The target is a DUF317 domain-containing protein from Streptomyces.

Target sequence: MSEYNIYAGHRQPQAPVVTLAKTLWADLEAAFGIRFSGDADGQSPSFTWRDNERWLSIWVAVPPDLDEPHHSHPARVTANQPDSDAWAHRVFNALEATNRYSLFMIEDDEDLVRTNSELARTQWEDR

Starting binder sequence: MKRKKLTAKERRYYELSRFFYYAFRNYLRGKSKELKEDLLFFIEKYKDDIEEIAKKDPEFKEALEEVLK

Predicted starting complex, target first:
Amino acid sequence: MSEYNIYAGHRQPQAPVVTLAKTLWADLEAAFGIRFSGDADGQSPSFTWRDNERWLSIWVAVPPDLDEPHHSHPARVTANQPDSDAWAHRVFNALEATNRYSLFMIEDDEDLVRTNSELARTQWEDR
Amino acid sequence: MKRKKLTAKERRYYELSRFFYYAFRNYLRGKSKELKEDLLFFIEKYKDDIEEIAKKDPEFKEALEEVLK
Repeated sequence: MSEYNIYAGHRQPQAPVVTLAKTLWADLEAAFGIRFSGDADGQSPSFTWRDNERWLSIWVAVPPDLDEPHHSHPARVTANQPDSDAWAHRVFNALEATNRYSLFMIEDDEDLVRTNSELARTQWEDR
Repeated sequence: MKRKKLTAKERRYYELSRFFYYAFRNYLRGKSKELKEDLLFFIEKYKDDIEEIAKKDPEFKEALEEVLK
């Protein structure tokens, strides 16, 4: 079973990191009609949602990691379900549709499988 | 300038330990039945990672034990 992580940052680099968790919370609740449990405020925002099949967890690094592409993508959005990548792709699509985020998706902690940022792709390959 | 690059395993450990530690702390601030049930689901999904982290990080272990009470 593969695991998927979508790393997210503001598309606009001047936007404060503190708003990233709150906008992710709001955008994902709106896109899927769900309610998160957790905290979008504080030292290290962390929140989750699940049903019987799928789960979604978000964590934001405060401060961001020093290495690129993680430095500019401090939110980790985990989107998994048994034996399928469909949920991960739906979550990626929903975030991309907002036009607020730079995104890259990693399979099994190692493989870049999708991104809307050619800079992030280059940074990942140069890591 | 030199930066320490994390291996995939090191990054997984770092990210999960931070995610769960703050999830534990958030739960402990305002305990509810729903928050605990959700947290127990995620603890089970990542139980091997949780065990490894708890062996190495006493603050993490203490928070985990409080959640499990």

All structures and binding effects here are computed rather than measured, so they may be mistaken.

## Candidate 1

What does K5→I do in the loop before the binder's first helix?

Prediction: It is predicted to improve binding. Lysine lies against target R127 and hydrogen-bonds to its backbone, while isoleucine keeps only the packing. Removing a positive charge beside an arginine may make up for the lost bond. This candidate becomes the reference, the design to which later mutations are applied and compared.

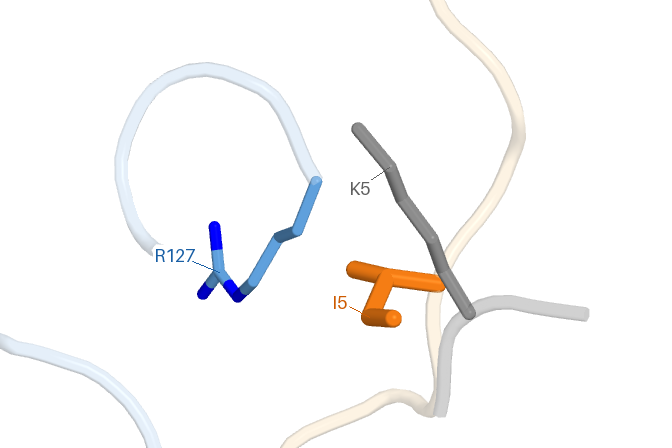
K5→I beside target R127, with the old binder laid onto the new pose, the old side chain gray, the new one orange and the target blue. These views use one predicted model apiece and draw its polar contacts as dashes; a bond that most other predictions lack is treated as absent in the text.

## Candidate 2

How does F19→A/R29→E/D38→N/K45→A, spanning both binder helices, fare?

Prediction: The set is predicted to impair binding severely. F19 covers target T48, S57 and W59, whereas alanine reaches only W59. The salt bridges from R29 to target D39 and from D38 to target R50 disappear, though N38 still hydrogen-bonds to R50. Position 45 stays against target W55. Several losses may contribute, and the reference stands.

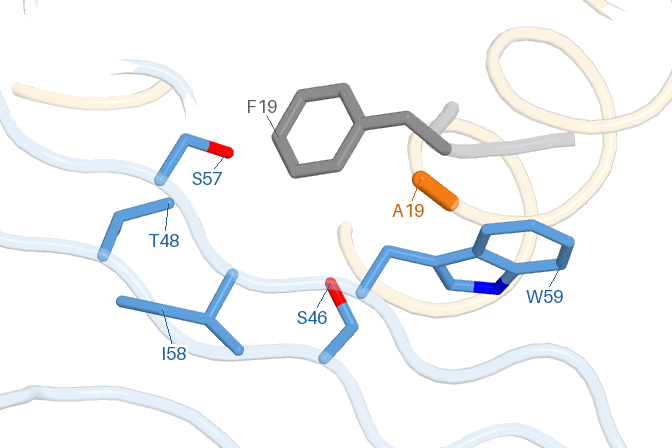
F19→A with target S46, T48, S57, I58 and W59.

## Candidate 3

What follows from R29→K in the first helix?

Prediction: This mutation is predicted to impair binding. Arginine forms a salt bridge with target D39, but lysine finds no lasting partner. The charge is the same, so arginine's reach and broad guanidinium group probably matter in this reference, which keeps R29.

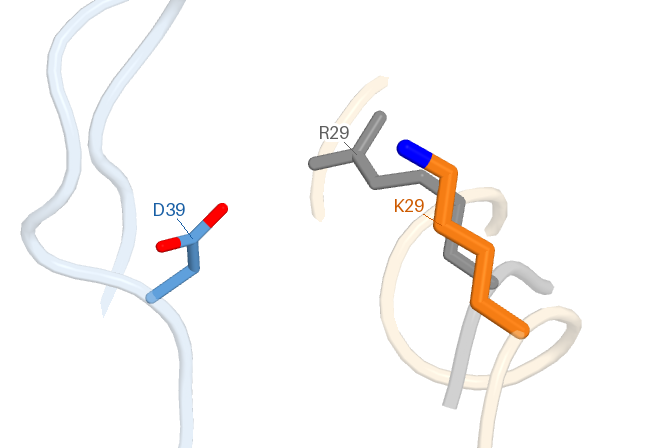
R29→K beside target D39.

## Candidate 4

What is the effect of D38→N alone, in the second helix?

Prediction: Binding is predicted to be greatly impaired. Aspartate hydrogen-bonds to target S37 and pairs with the charge of target R50. Neutral asparagine instead hydrogen-bonds to target T48 and R50, apparently a poor exchange for the salt bridge in this setting. The mutation is set aside.

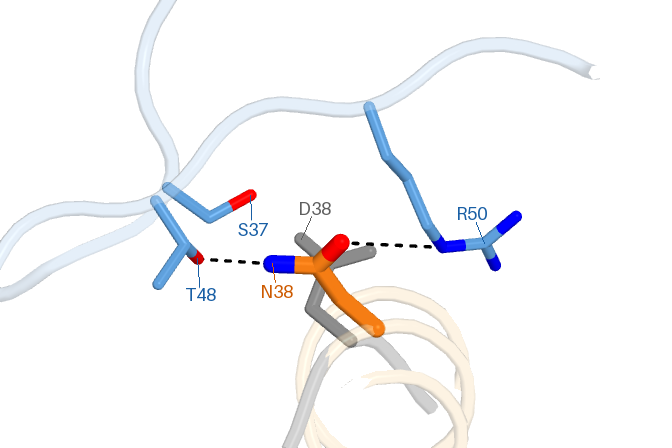
D38→N among target S37, T48 and R50.

## Candidate 5

How does the binder respond to F41→S in the second helix?

Prediction: Serine here is predicted to impair binding sharply. F41 rests against target R50 and W55, a surface that a small polar side chain probably cannot cover. The candidate cannot be placed reliably on the target, so its new contacts are unknown. F41 stays.

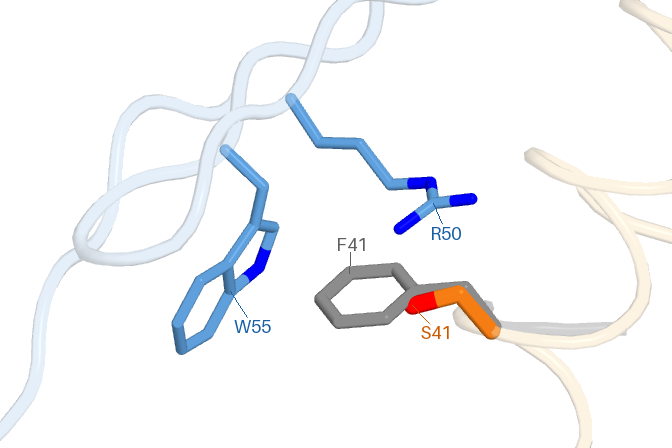
F41→S laid onto the reference pose, with target R50 and W55.

## Candidate 6

What happens with I5→L/R18→M/R29→E/F41→I?

Prediction: Together they are predicted to impair binding heavily. In the reference, I5 meets target R127, R18 lies on target W59, R29 pairs with target D39, and F41 covers target R50 and W55. No dependable arrangement emerges for the candidate. Repulsion between E29 and target D39 and the loss of the F41 ring are plausible causes, but neither is isolated. All four mutations are dropped.

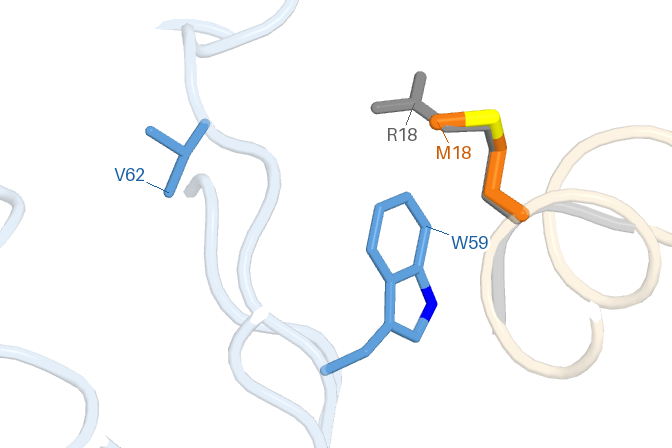
R18→M laid onto the reference pose, near target W59 and V62.

## Candidate 7

What does R12→Y in the first helix change?

Prediction: It is predicted to impair binding by a wide margin. R12 forms a salt bridge with target E3. With tyrosine the binder sits differently, and Y12 lies against target D39, S44 and P45. This suggests that the charge pair helps orient the helix. The reference retains R12.

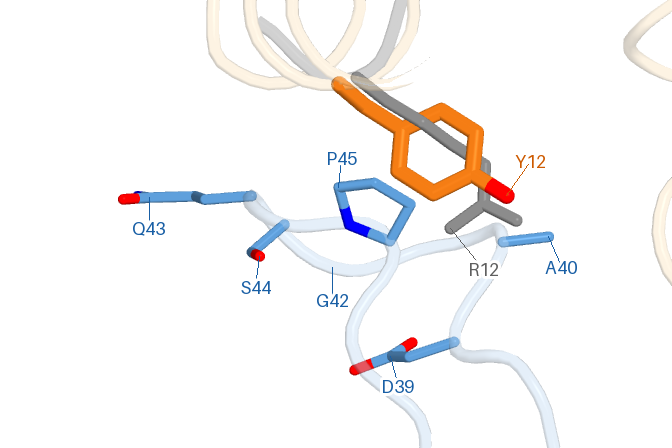
R12→Y near target D39, S44 and P45, with the old binder laid onto the new pose.

## Candidate 8

How does I5→K/Y22→A/A23→S/D38→N compare with the reference?

Prediction: The combination is predicted to improve binding. K5 regains its hydrogen bond to the backbone of target R127. In the first helix, A22 keeps tyrosine's contact with target S44 but gives up those with P45, W59 and the V62 backbone. S23 hydrogen-bonds to target S46, which alanine only grazes. N38 trades aspartate's bond to target S37 and salt bridge with R50 for hydrogen bonds to T48 and R50. Binder E15 also settles against target W59.

Earlier, isoleucine outperforms lysine at position 5, and D38→N alone is very costly. The changes at 22 and 23 may therefore create a fit that suits N38, though no candidate tests them separately. All four mutations enter the new reference.

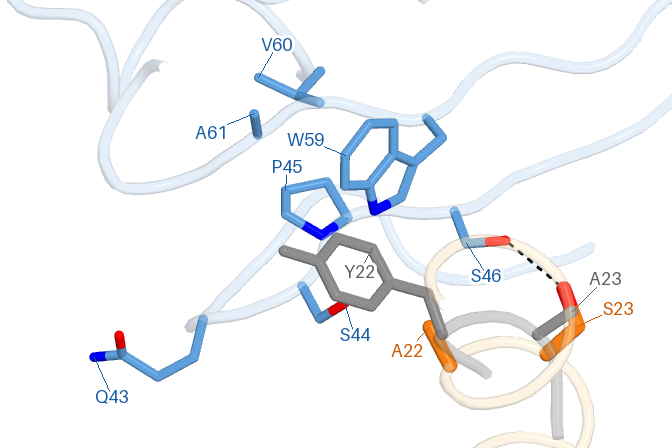
Y22→A/A23→S with target S44, P45, S46, W59 and their neighbors.

## Candidate 9

What does F41→V do to this reference?

Prediction: Valine is predicted to impair binding strongly. It holds neither of phenylalanine's contacts with target R50 and W55. The binder also shifts, so that A8 leaves target D109 and E110, and R11 loses its hydrogen bond to target H70. Taken with F41→S, this suggests that the position needs bulk and that hydrophobicity alone is insufficient. The reference is unchanged.

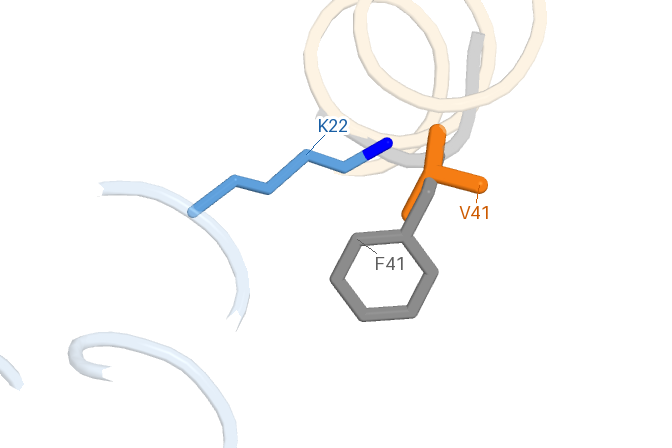
F41→V with target K22, the old binder laid onto the new pose.

## Candidate 10

How does R29→K fare in the current background?

Prediction: Binding is predicted to stay about the same. R29 no longer has a steady partner on the target, and lysine gains none. Unlike in candidate 3, there is no salt bridge to lose, which likely explains the difference. R29 remains.

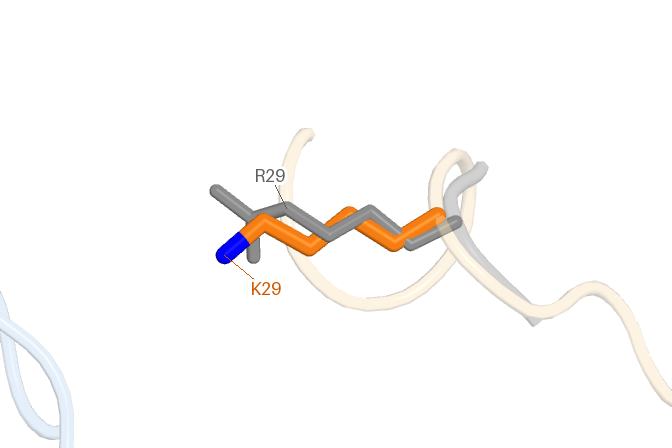
R29→K, with no target residue close enough to draw.

## Candidate 11

What comes of E15→Q/F19→M/L39→V/F42→I, across both helices?

Prediction: These mutations are predicted to impair binding greatly. E15 forms a salt bridge with target R76 and a hydrogen bond to target Y7. Glutamine loses both, staying on target W59 and bonding to D65. M19 keeps only W59 from the target patch under F19, and I42 loses the hold of F42 on target T48, R50 and W55. Position 39 has no stable contact either way. Lost charge pairing and thinner packing may both contribute, and nothing is carried forward.

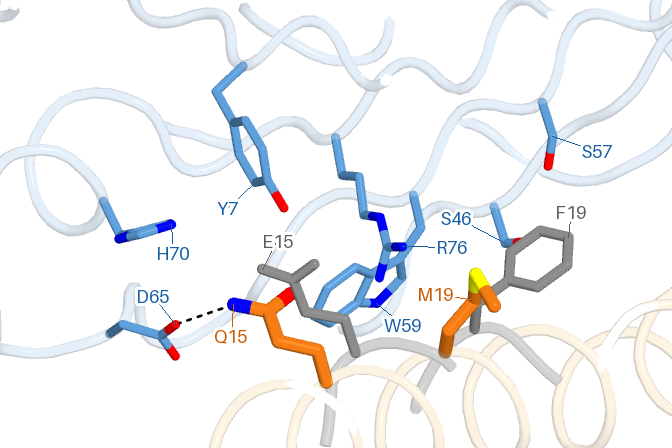
E15→Q/F19→M with target Y7, S46, S57, W59, D65, H70 and R76.

## Candidate 12

What is the effect of L28→A in the first helix?

Prediction: Little change in binding is predicted. Neither leucine nor alanine engages the target steadily, so the shorter side chain seems to take nothing from the interface. The reference keeps L28.

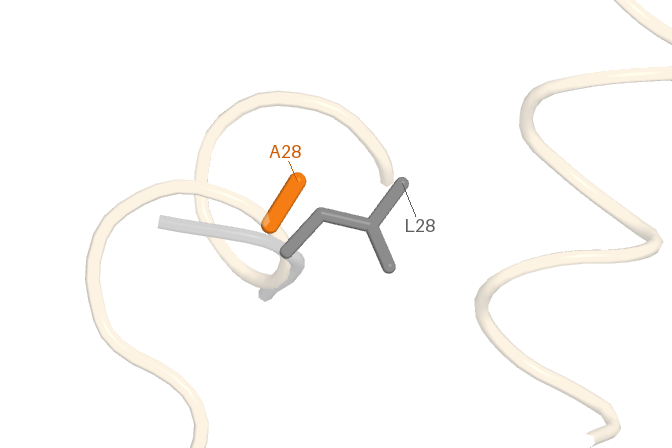
L28→A, with no target residue in drawing range.

## Candidate 13

How does R11→L/R12→L/E37→Q/Y46→I affect the design?

Prediction: It is predicted to impair binding severely. R11 forms salt bridges with target D65 and D67 and hydrogen-bonds to H70, while R12 pairs with target E3 and D109. Binder E37 and Y46, in the second helix, only brush the target. The candidate's placement is too uncertain to give new contacts. Leucines cannot pair with those acidic residues, a likely but unproven cause. The reference holds.

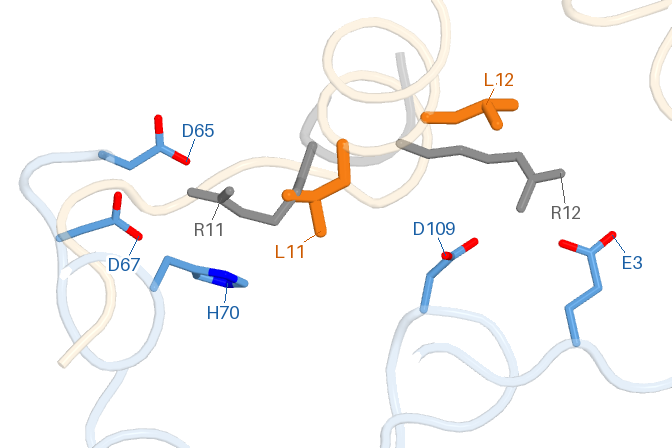
R11→L/R12→L laid onto the reference pose, with target E3, D65, D67, H70 and D109.

## Candidate 14

What does K31→R do in the loop between the helices?

Prediction: It is predicted to leave binding essentially unchanged. The charge is preserved, and neither side chain makes lasting contact with the target. K31 is retained.

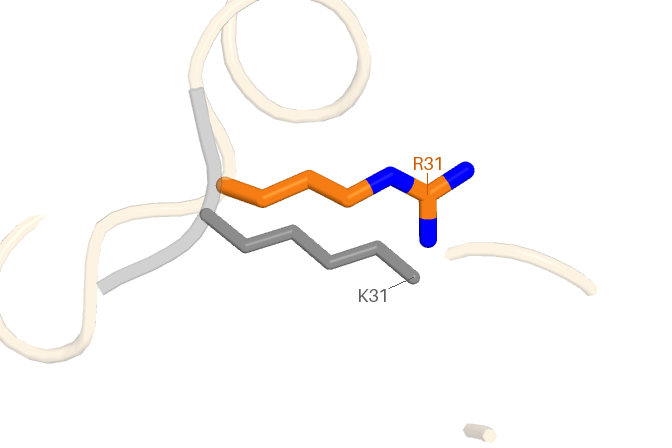
K31→R, with no target residue near enough to show.

## Candidate 15

What follows from D48→E in the binder's second helix?

Prediction: Predicted binding is roughly level with the reference. Aspartate has no regular partner on the target, and the extra length of glutamate brings none. The mutation is not adopted.

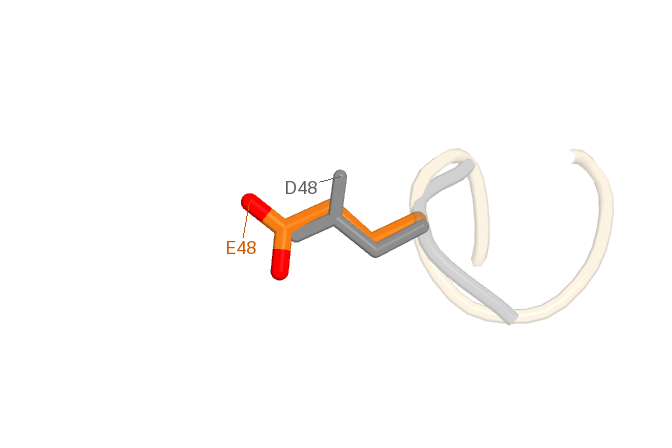
D48→E, with the target too distant to draw.

## Candidate 16

What happens with R3→Q/E15→F/A22→D/F42→M?

Prediction: The group is predicted to impair binding sharply. Loop position 3 stays against target L66. F15 lies on target W59 and R76 but lacks glutamate's salt bridge to R76 and hydrogen bond to Y7. D22 keeps target S44 and adds a hydrogen bond to W59, while M42 keeps target W55 and loses T48 and R50. Binder R18 gains a salt bridge with target D65, yet the losses appear to outweigh such gains. The reference stands.

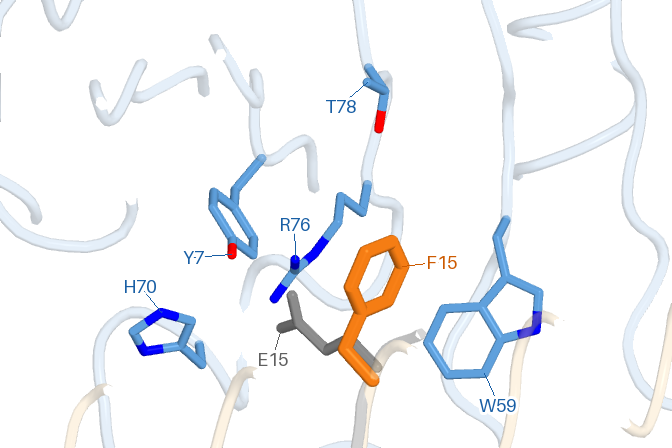
E15→F among target Y7, W59, H70, R76 and T78.

## Candidate 17

How does Y14→H/E15→Q/F41→R/Y46→E fare?

Prediction: Binding is predicted to be heavily impaired. In the reference, Y14 lies on target W59 and hydrogen-bonds to D65, E15 pairs with target R76, F41 covers target R50 and W55, and Y46 makes only glancing contact. The candidate has no trustworthy bound model. Arginine at 41 might repel target R50, but its share cannot be separated from the rest. None of these mutations is kept.

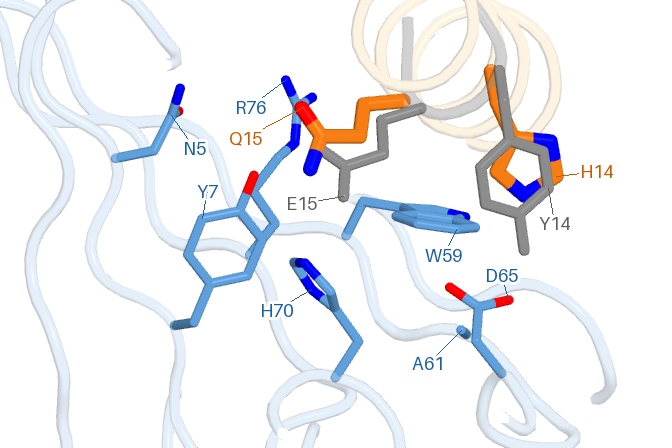
Y14→H/E15→Q laid onto the reference pose, with target residues including Y7, W59, D65 and R76.

## Candidate 18

What does F19→N do in the first helix?

Prediction: Asparagine is predicted to impair binding drastically. F19 spreads across target S46, T48, S57 and W59, and without it the binder has no well-defined placement. A small polar amide probably cannot replace a broad ring on these strands, in keeping with the reduced contacts of alanine and methionine here. F19 stays.

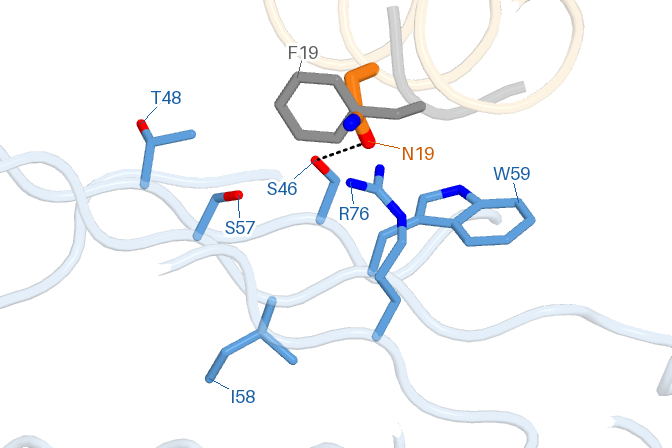
F19→N with target S46, T48, S57, I58, W59 and R76.

## The resulting design

Candidate 8 is the best overall and is predicted to bind far better than the start. Because position 5 returns to lysine, its net mutations are Y22→A/A23→S/D38→N.

Final binder sequence: MKRKKLTAKERRYYELSRFFYASFRNYLRGKSKELKENLLFFIEKYKDDIEEIAKKDPEFKEALEEVLK

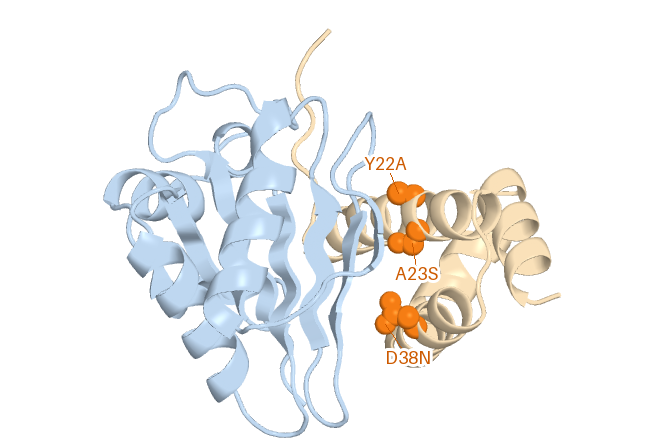
The whole final complex, with the target pale blue, the binder pale orange and the side chains that differ from the start as orange spheres.

## What this target wants

The predictions favor large aromatic side chains over the target's strands. Binder F19 covers target S46, T48, S57 and W59, and binder F41 covers target R50 and W55, with single mutations supporting both. Binder F42 adds packing on target T48, R50 and W55, though it is changed only in combinations.

They also favor complementary charges along the first helix: R12 facing target E3 and D109, R11 facing target D65 and D67, and E15 facing target R76 while bonding to Y7. Of these, only R12 is tested alone. Small A22 and S23 beside target S44 and S46 are favored as a set with N38, which bonds to target T48 and R50.

The changes to avoid are shrinking the rings at 19 and 41, removing those first-helix charges, and introducing D38→N alone. The substitutions tried at binder positions 28, 31 and 48 make little predicted difference, and R29 seems preferable to lysine only when it reaches target D39.